# Substitutions in an antibody against an archaeal PRC-barrel protein

The target was a PRC-barrel domain-containing protein from Archaea: MAVFANEVMGRDVVDSHNEKLGEITDLIIDKLSGSVTQIVVVLEGNLDPTLLPWDYRDGRMMIPIDDVARISNRIHLRK

The starting antibody Fv, with its heavy (H:) and light (L:) chains each numbered sequentially, was: VH: QVQLKESGPGLVAPSQSLSITCTVSGFFSTFSADSWIRQPPGKGLEWLGVIWSNGNIAYNSAFLSRLSISKDNSKSQVFLKMNSLQTDDTAIYYCVRRGLYGKQVWGAGTTVTVSS VL: DVLMTQTPLSLPVSLGDQASISCRSSQSIDLSSDRTGFEWYLQKPGQSPQLLIYKISNRASGVPDRFSGSGSGTDFTLKINRVEAEDLGLYYCFQINETTYTFGGGTKLEIK

Predicted structure:
């Protein structure tokens, strides 16, 4: 049902066709609500970040939590 | 195997509009971006614009006033429309799909000649 | 807008030579910030362009290891260690930033 944040860190982030994008390294939390709003993903080194629609800074992509479909041993994106 | 094919009018009169369709067959990538690029005879490559898989679009500023890019995901098609054509718009027009991990597929191009 | 200046415009070589093509951008390109990219393309006679290098130094699939890309800031280089006949054609550098994509003017690699 719930997982600890540190258990999720380092898991693969995959698209809906199981293509690996990178690994989760952090969560972004809204200070007013306490809600997780984004995951922070370190992208695969040979992946071209210009194709992804999300905010990108210093090798990290910020993916909205609404784009996460489920969390297993991997983090599955909706699309 | 993924293929892109441009389909355009061939010959267009000056001041008229150009419409080109890029038809994509086969699966390429969940996340992708499609660009339109042209090459006038004997000249270099010129990027016209891009549409991402999420629908966002960016245009070359030199064409912003007369260019539109759109897509129809149900038909796997990407569209280029350019208004107010002049003779220097004569070129080969390419569509290009870019995927993750440096994967790209180019169409063979379609020649558009702007002439009276 | 970002301007991309390639030198030389024409590069005559003998087969087996090392070739070096330079590209200078009018703005700094830093892959660690914002959605930026830098690529090299080859267009062989009568063909559509093909991607050689992306992210400054990553070879695209199927590209021989005699091709290498390097650079930082505003200065970028494509090297071909031992030119083969199939390497002849037009070379373009290409930059990507959040709002615009720009090709360089091209370099023709040709036999002396």
């Amino acid at each position: 049902m719930a997982v600890f944040a540190n258990e999720v860190m380092g898991r693969d982030v995959v698209d809906s066709h199981n293509e690996k994008l990178g690994e989760i390294t952090d969560l972004i939390i809204d200070k007013l609500s306490g809600s997780v709003t984004q995951i922070v993903v370190v992208l695969e080194g040979n992946l071209d970040p210009t194709l992804l629609p999300w905010d990108y800074r210093d090798g990290r992509m910020m993916i909205p939590i609404d784009d996460v479909a489920r969390i297993s041993n991997r983090i599955h994106l909706r699309k | 195997q993924v293929q892109l094919k441009e389909s355009g009018p061939g010959l267009v009169a000056p001041s008229q509009s150009l419409s080109i369709t890029c038809t994509v067959s086969g699966f390429f990538s969940t996340f992708s971006a499609d660009s339109w690029i042209r090459q006038p005879p004997g000249k270099g490559l010129e990027w016209l614009g891009v549409i991402w898989s999420n629908g966002n679009i960016a245009y070359n500023s030199a064409f912003l006033s007369r260019l539109s890019i759109s897509k129809d995901n149900s038909k796997s098609q990407v569209f280029l429309k350019m208004n107010s054509l002049q003779t220097d718009d004569t070129a080969i027009y390419y569509c290009v799909r870019r995927g993750l991990y440096g994967k790209q597929v180019w169409g063979a191009g379609t020649t558009v000649t702007v002439s009276s | 807008d970002v301007l991309m200046t390639q030198t030389p415009l024409s590069l005559p070589v003998s087969l087996g030579d090392q070739a070096s093509i330079s590209c200078r951008s009018s703005q700094s390109i830093d892959l660690s910030s914002d959605r930026t990219g830098f690529e090299w393309y080859l267009q062989k006679p009568g063909q559509s362009p093909q991607l050689l290098i992306y992210k400054i130094s990553n070879r695209a699939s199927g590209v021989p290891d005699r091709f290498s890309g390097s650079g930082s800031g505003t200065d970028f280089t494509l090297k071909i260690n031992r030119v083969e006949a199939e390497d002849l054609g037009l070379y373009y550098c290409f930059q990507i930033n959040e709002t615009t994509y720009t090709f360089g003017g091209g370099t023709k690699l040709e036999i002396k």

Every structure and effect described here came from computational prediction, not measurement.

1. The first step changed H:leucine 100 to tryptophan in CDR-H3, where the leucine lay against target Leu47, Leu51 and Leu52. The substitution was predicted to be neutral and was not kept. The tryptophan met target Asn46 and Leu47, while neighbouring H:Tyr101 changed some partners, so the larger ring seemingly just traded contacts.

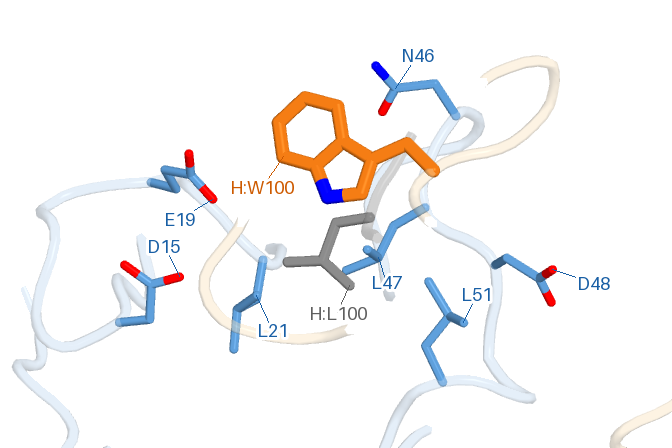
H:leucine 100 to tryptophan near target Asn46, Leu47 and Leu51, with the old side chain gray, the new one orange and target residues blue. Here and below, any dashes link polar atoms that lie close in one sampled model; only those that persist from model to model count as bonds in the text.

2. Next came H:tyrosine 101 to leucine in CDR-H3 and L:serine 32 to isoleucine in CDR-L1. The tyrosine touched target Glu19, Glu44, Asn46 and Leu47 and hydrogen-bonded to the Lys20 backbone; the serine's backbone bonded to that of target Asp58. The pair scored below the running best. L:Ile32 kept its backbone bond, but H:Leu101 reached only target Asn46 and Leu47. Lost reach may have been the cause, although neither substitution was tested alone.

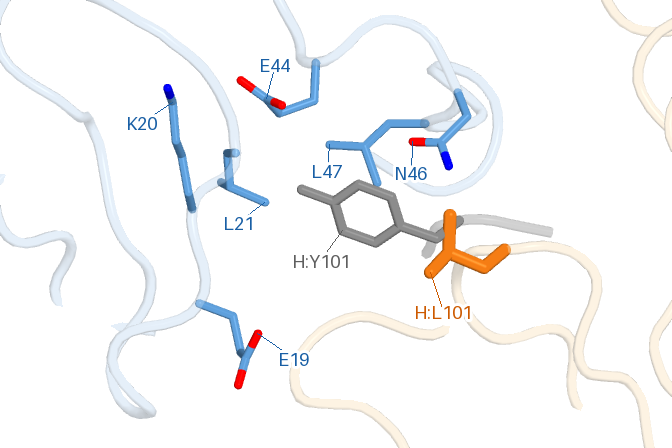
H:tyrosine 101 to leucine, with target Glu19, Lys20, Glu44, Asn46 and Leu47.

3. In CDR-L1, L:threonine 36 to asparagine accompanied L:glutamate 39 to histidine. The threonine grazed target Thr50, and the glutamate sat near the similarly charged target Asp48. Together they were predicted to be harmful. L:Asn36 remained marginal and L:His39 had no stable target contact. Removing an apparent repulsion did not pay here, and the contacts did not reveal why.

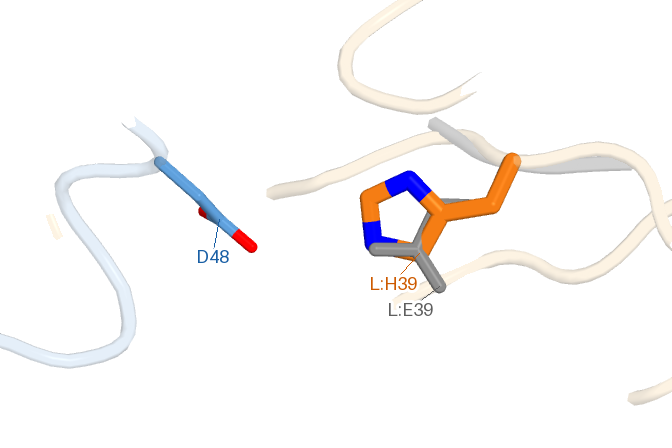
L:glutamate 39 to histidine, with target Asp48.

4. This step changed H:threonine 30 to methionine in CDR-H1. The threonine hydrogen-bonded to target Asp15 and His17 and rested against Asp15 and Lys79. The substitution was predicted to weaken binding. Methionine touched the same residues without the hydrogen bonds, suggesting that this polar patch favored a small hydroxyl side chain over hydrophobic bulk.

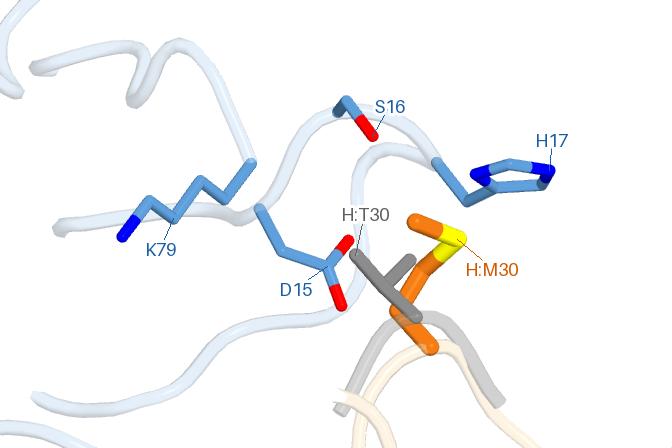
H:threonine 30 to methionine, with target Asp15, His17 and Lys79.

5. CDR-H3 received H:glycine 99 to methionine and H:tyrosine 101 to phenylalanine. The glycine brushed target Leu51, while the tyrosine spanned the target loops around Lys20 and Asn46. The variant scored level with the running best and was set aside. H:Met99 gained no contact, and H:Phe101 kept target Glu19, Asn46 and Leu47 but lost Glu44 and the Lys20 bond. The tyrosine hydroxyl therefore seemed dispensable in this pairing.

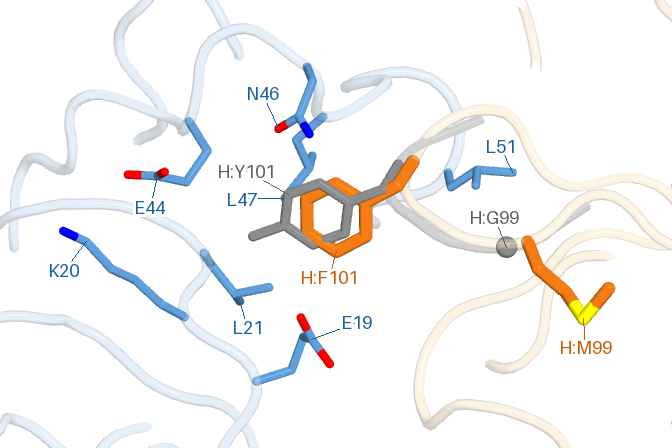
H:tyrosine 101 to phenylalanine and H:glycine 99 to methionine, with target Lys20, Asn46, Leu47 and Leu51.

6. The next substitution was L:arginine 35 to lysine in CDR-L1, where arginine hydrogen-bonded to the backbone of target Leu52 and Trp54. It was predicted to strengthen binding, and the variant became the running best. Lysine kept those bonds and also lay against target Pro49, Thr50 and Tyr56. Its slimmer tip probably fitted more closely while still offering positive charge to backbone carbonyls.

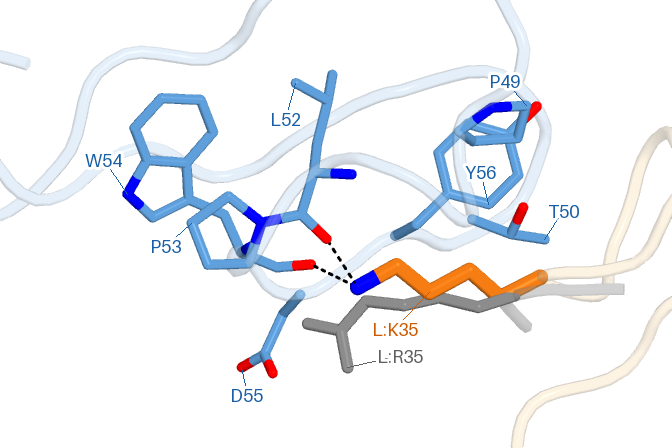
L:arginine 35 to lysine, with target Pro49, Thr50, Leu52, Trp54 and Tyr56.

7. In CDR-H1, H:serine 32 to tyrosine was paired with H:alanine 33 to glycine. Both original residues only skimmed target Leu51. The result scored far below the running best. The antibody could not be placed reliably on the target, so its new contacts were unknown. Glycine might have loosened the loop, but that remained a guess.

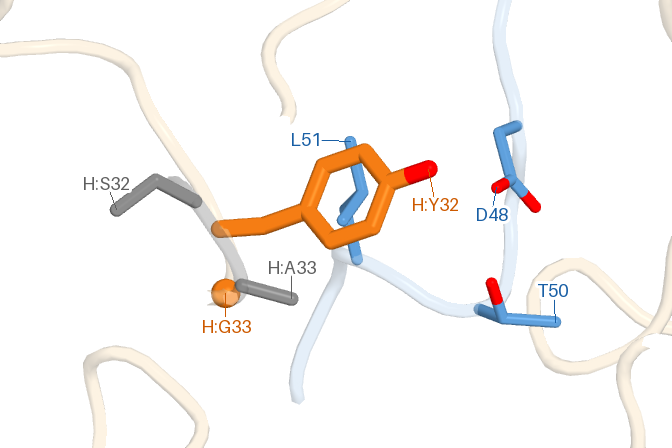
H:serine 32 to tyrosine and H:alanine 33 to glycine, laid onto the earlier design's pose, with target Asp48, Thr50 and Leu51.

8. This step combined H:tryptophan 52 to glutamate in CDR-H2 with L:tyrosine 54 to lysine in the framework. These aromatics hydrogen-bonded to the backbones of target Thr50 and Asn46, respectively. The combination was predicted to be deleterious. Both bonds vanished: H:Glu52 scarcely reached target Thr50, and L:Lys54 found no lasting partner. Flexible charged side chains were probably poor replacements for rigidly held donors, though either could have caused the drop.

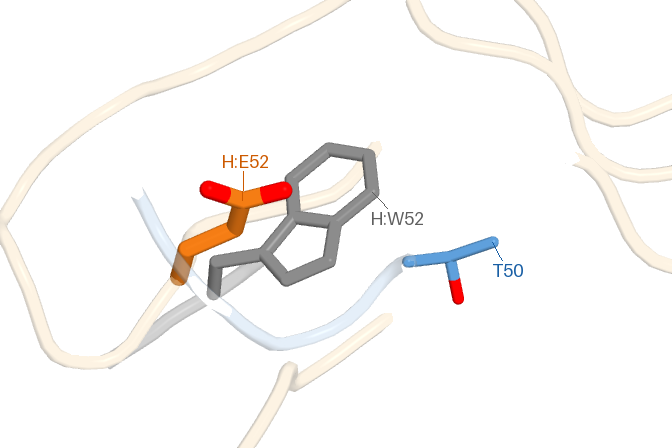
H:tryptophan 52 to glutamate, with target Thr50.

9. CDR-L1 then received L:serine 32 to lysine and L:aspartate 34 to glycine. The serine made backbone-to-backbone bonds with target Asp58 and Gly59, and the aspartate grazed target Tyr56. The pair was predicted to be beneficial and joined L:Lys35 in the running best. L:Lys32 kept the bond to target Asp58 and leaned against that residue, while L:Gly34 bonded to the target Thr50 backbone and L:Lys35 lost its hydrogen bonds. A more positive, more flexible loop may have suited this acidic neighbourhood, but the individual contributions were not separated.

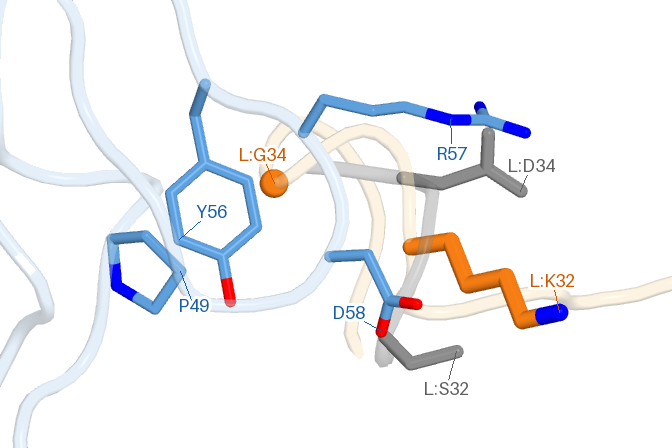
L:serine 32 to lysine and L:aspartate 34 to glycine, with target Pro49, Tyr56, Arg57 and Asp58.

10. Here the substitution was H:tyrosine 101 to arginine. The tyrosine bonded to the target Lys20 backbone and touched Glu44, Asn46 and Leu47. The change was predicted to be harmless, but was not adopted. Arginine preserved the target Lys20 and Leu47 contacts and hydrogen-bonded to Asn46, so a long side chain with a donor at its tip could apparently stand in for tyrosine.

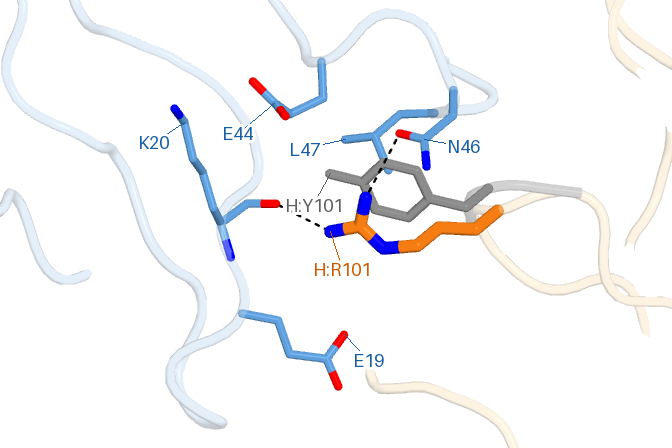
H:tyrosine 101 to arginine, with target Lys20, Glu44, Asn46 and Leu47.

11. H:tyrosine 101 to arginine was then combined with L:glycine 34 to serine. The tyrosine had the same partners as before, and the glycine bonded to the target Thr50 backbone. The predicted effect was neutral, leaving the running best in place. H:Arg101 behaved as in step 10. L:Ser34 lost the backbone bond, but L:Lys35 regained its bonds to target Leu52 and Trp54, suggesting that the loop had alternative arrangements of similar value.

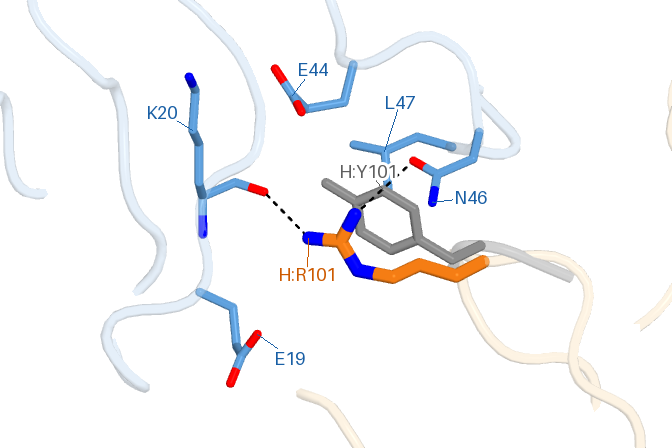
H:tyrosine 101 to arginine, with target Glu19, Lys20, Asn46 and Leu47.

12. This step made H:serine 29 to aspartate in CDR-H1 and L:serine 33 to lysine in CDR-L1. The former serine lightly touched target Glu19, the latter target Tyr56 and Arg57. Binding was predicted to weaken. Neither new residue held a target contact, and L:Gly34 lost its bond to target Thr50. Each substitution introduced a charge near a like charge on the target, so repulsion at either site was plausible.

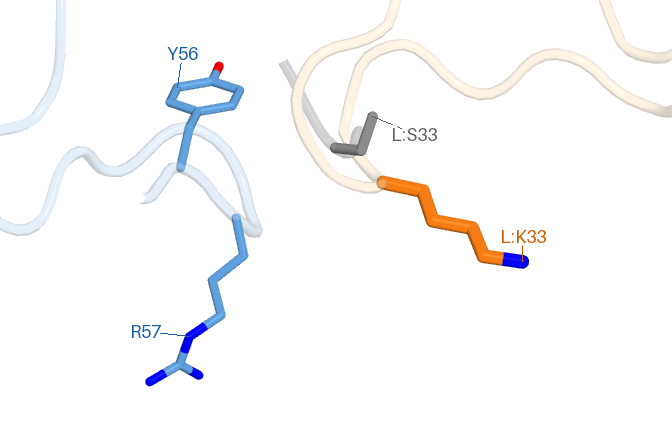
L:serine 33 to lysine, with target Tyr56 and Arg57.

13. Next, H:serine 32 to tyrosine was paired with H:serine 53 to aspartate in CDR-H2. H:Ser32 skimmed target Leu51, and H:Ser53 had no consistent target partner. This variant scored above the running best and replaced it. H:Asp53 formed a salt bridge with target Lys79, H:Tyr32 stayed peripheral, and the L:Lys35 bonds returned as the L:Gly34 bond disappeared. The salt bridge was a likely contributor, though it was not isolated. The result also suggested that tyrosine alone did not explain step 7.

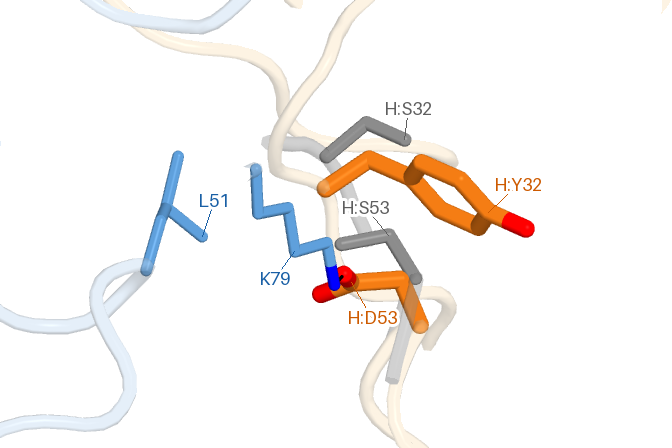
H:serine 53 to aspartate and H:serine 32 to tyrosine, with target Leu51 and Lys79.

14. On this background came H:tyrosine 101 to arginine, with the tyrosine still contacting target Lys20, Glu44, Asn46 and Leu47. It scored about even with the running best, and tyrosine stayed. Arginine retained target Lys20 and Leu47, while H:Leu100 gained a backbone bond to target Asp48, perhaps offsetting the lost packing.

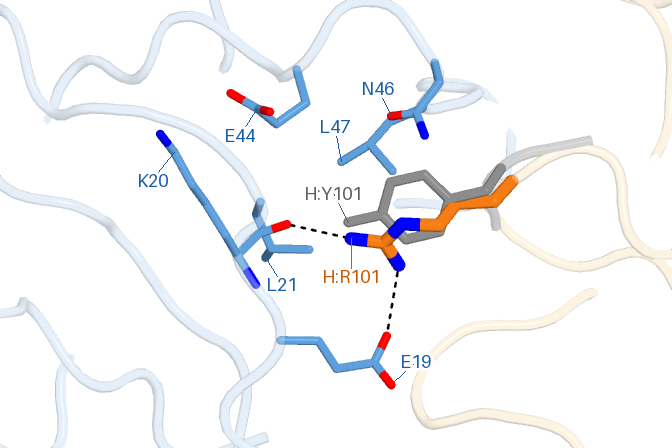
H:tyrosine 101 to arginine, with target Lys20, Leu21, Glu44 and Leu47.

15. The substitution H:aspartate 53 to glutamate lengthened the side chain that formed the salt bridge with target Lys79. It was predicted to be neutral, so aspartate was retained. Glutamate made the same bridge, suggesting that charge mattered more than length opposite the flexible lysine.

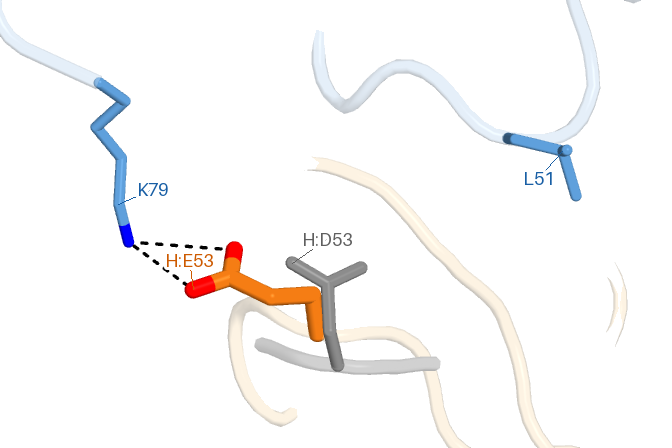
H:aspartate 53 to glutamate, with target Leu51 and Lys79.

The best design overall came from step 13 and carried H:Tyr32, H:Asp53, L:Lys32, L:Gly34 and L:Lys35. It scored far above the starting antibody, with a confidently predicted interface. Its sequence was: VH: QVQLKESGPGLVAPSQSLSITCTVSGFFSTFYADSWIRQPPGKGLEWLGVIWDNGNIAYNSAFLSRLSISKDNSKSQVFLKMNSLQTDDTAIYYCVRRGLYGKQVWGAGTTVTVSS VL: DVLMTQTPLSLPVSLGDQASISCRSSQSIDLKSGKTGFEWYLQKPGQSPQLLIYKISNRASGVPDRFSGSGSGTDFTLKINRVEAEDLGLYYCFQINETTYTFGGGTKLEIK

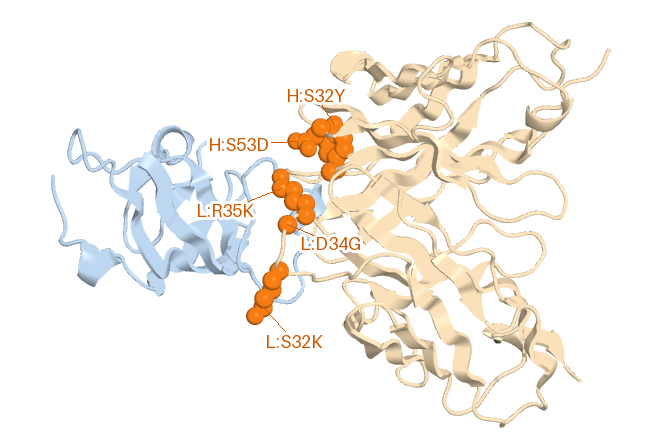
The whole final complex, with the target pale blue, the antibody pale orange and side chains that differ from the start as orange spheres.

The predictions favored a binder that gripped the target from Gly45 to Gly59, largely through its backbone. H:Trp52, L:Tyr54, L:Lys55 and L:Asn58 supplied hydrogen bonds, as did L:Lys35, where lysine was preferred to arginine. Hydrophobic H:Leu100 covered target Leu47 and Leu51, H:Phe31 covered target Leu52 to Trp54, L:Ile96 met target Thr50, and H:Arg98 paired with target Asp48. Several of these positions were never varied, so their importance was inferred from contacts alone.

Around that core, the predictions favored a small hydrogen-bonding side chain at H:30 and either acid at H:53, facing target Lys79, in the company of H:Tyr32. H:101 accepted an aromatic ring or arginine, and CDR-L1 did best with lysine at L:32 alongside glycine or serine at L:34. They disfavored methionine at H:30 and several paired changes whose members could not be blamed individually: charges replacing H:Trp52 and L:Tyr54, like charges facing target Glu19 and Arg57, H:Leu101 with L:Ile32, L:Asn36 with L:His39 and, most strongly, H:Gly33 with H:Tyr32.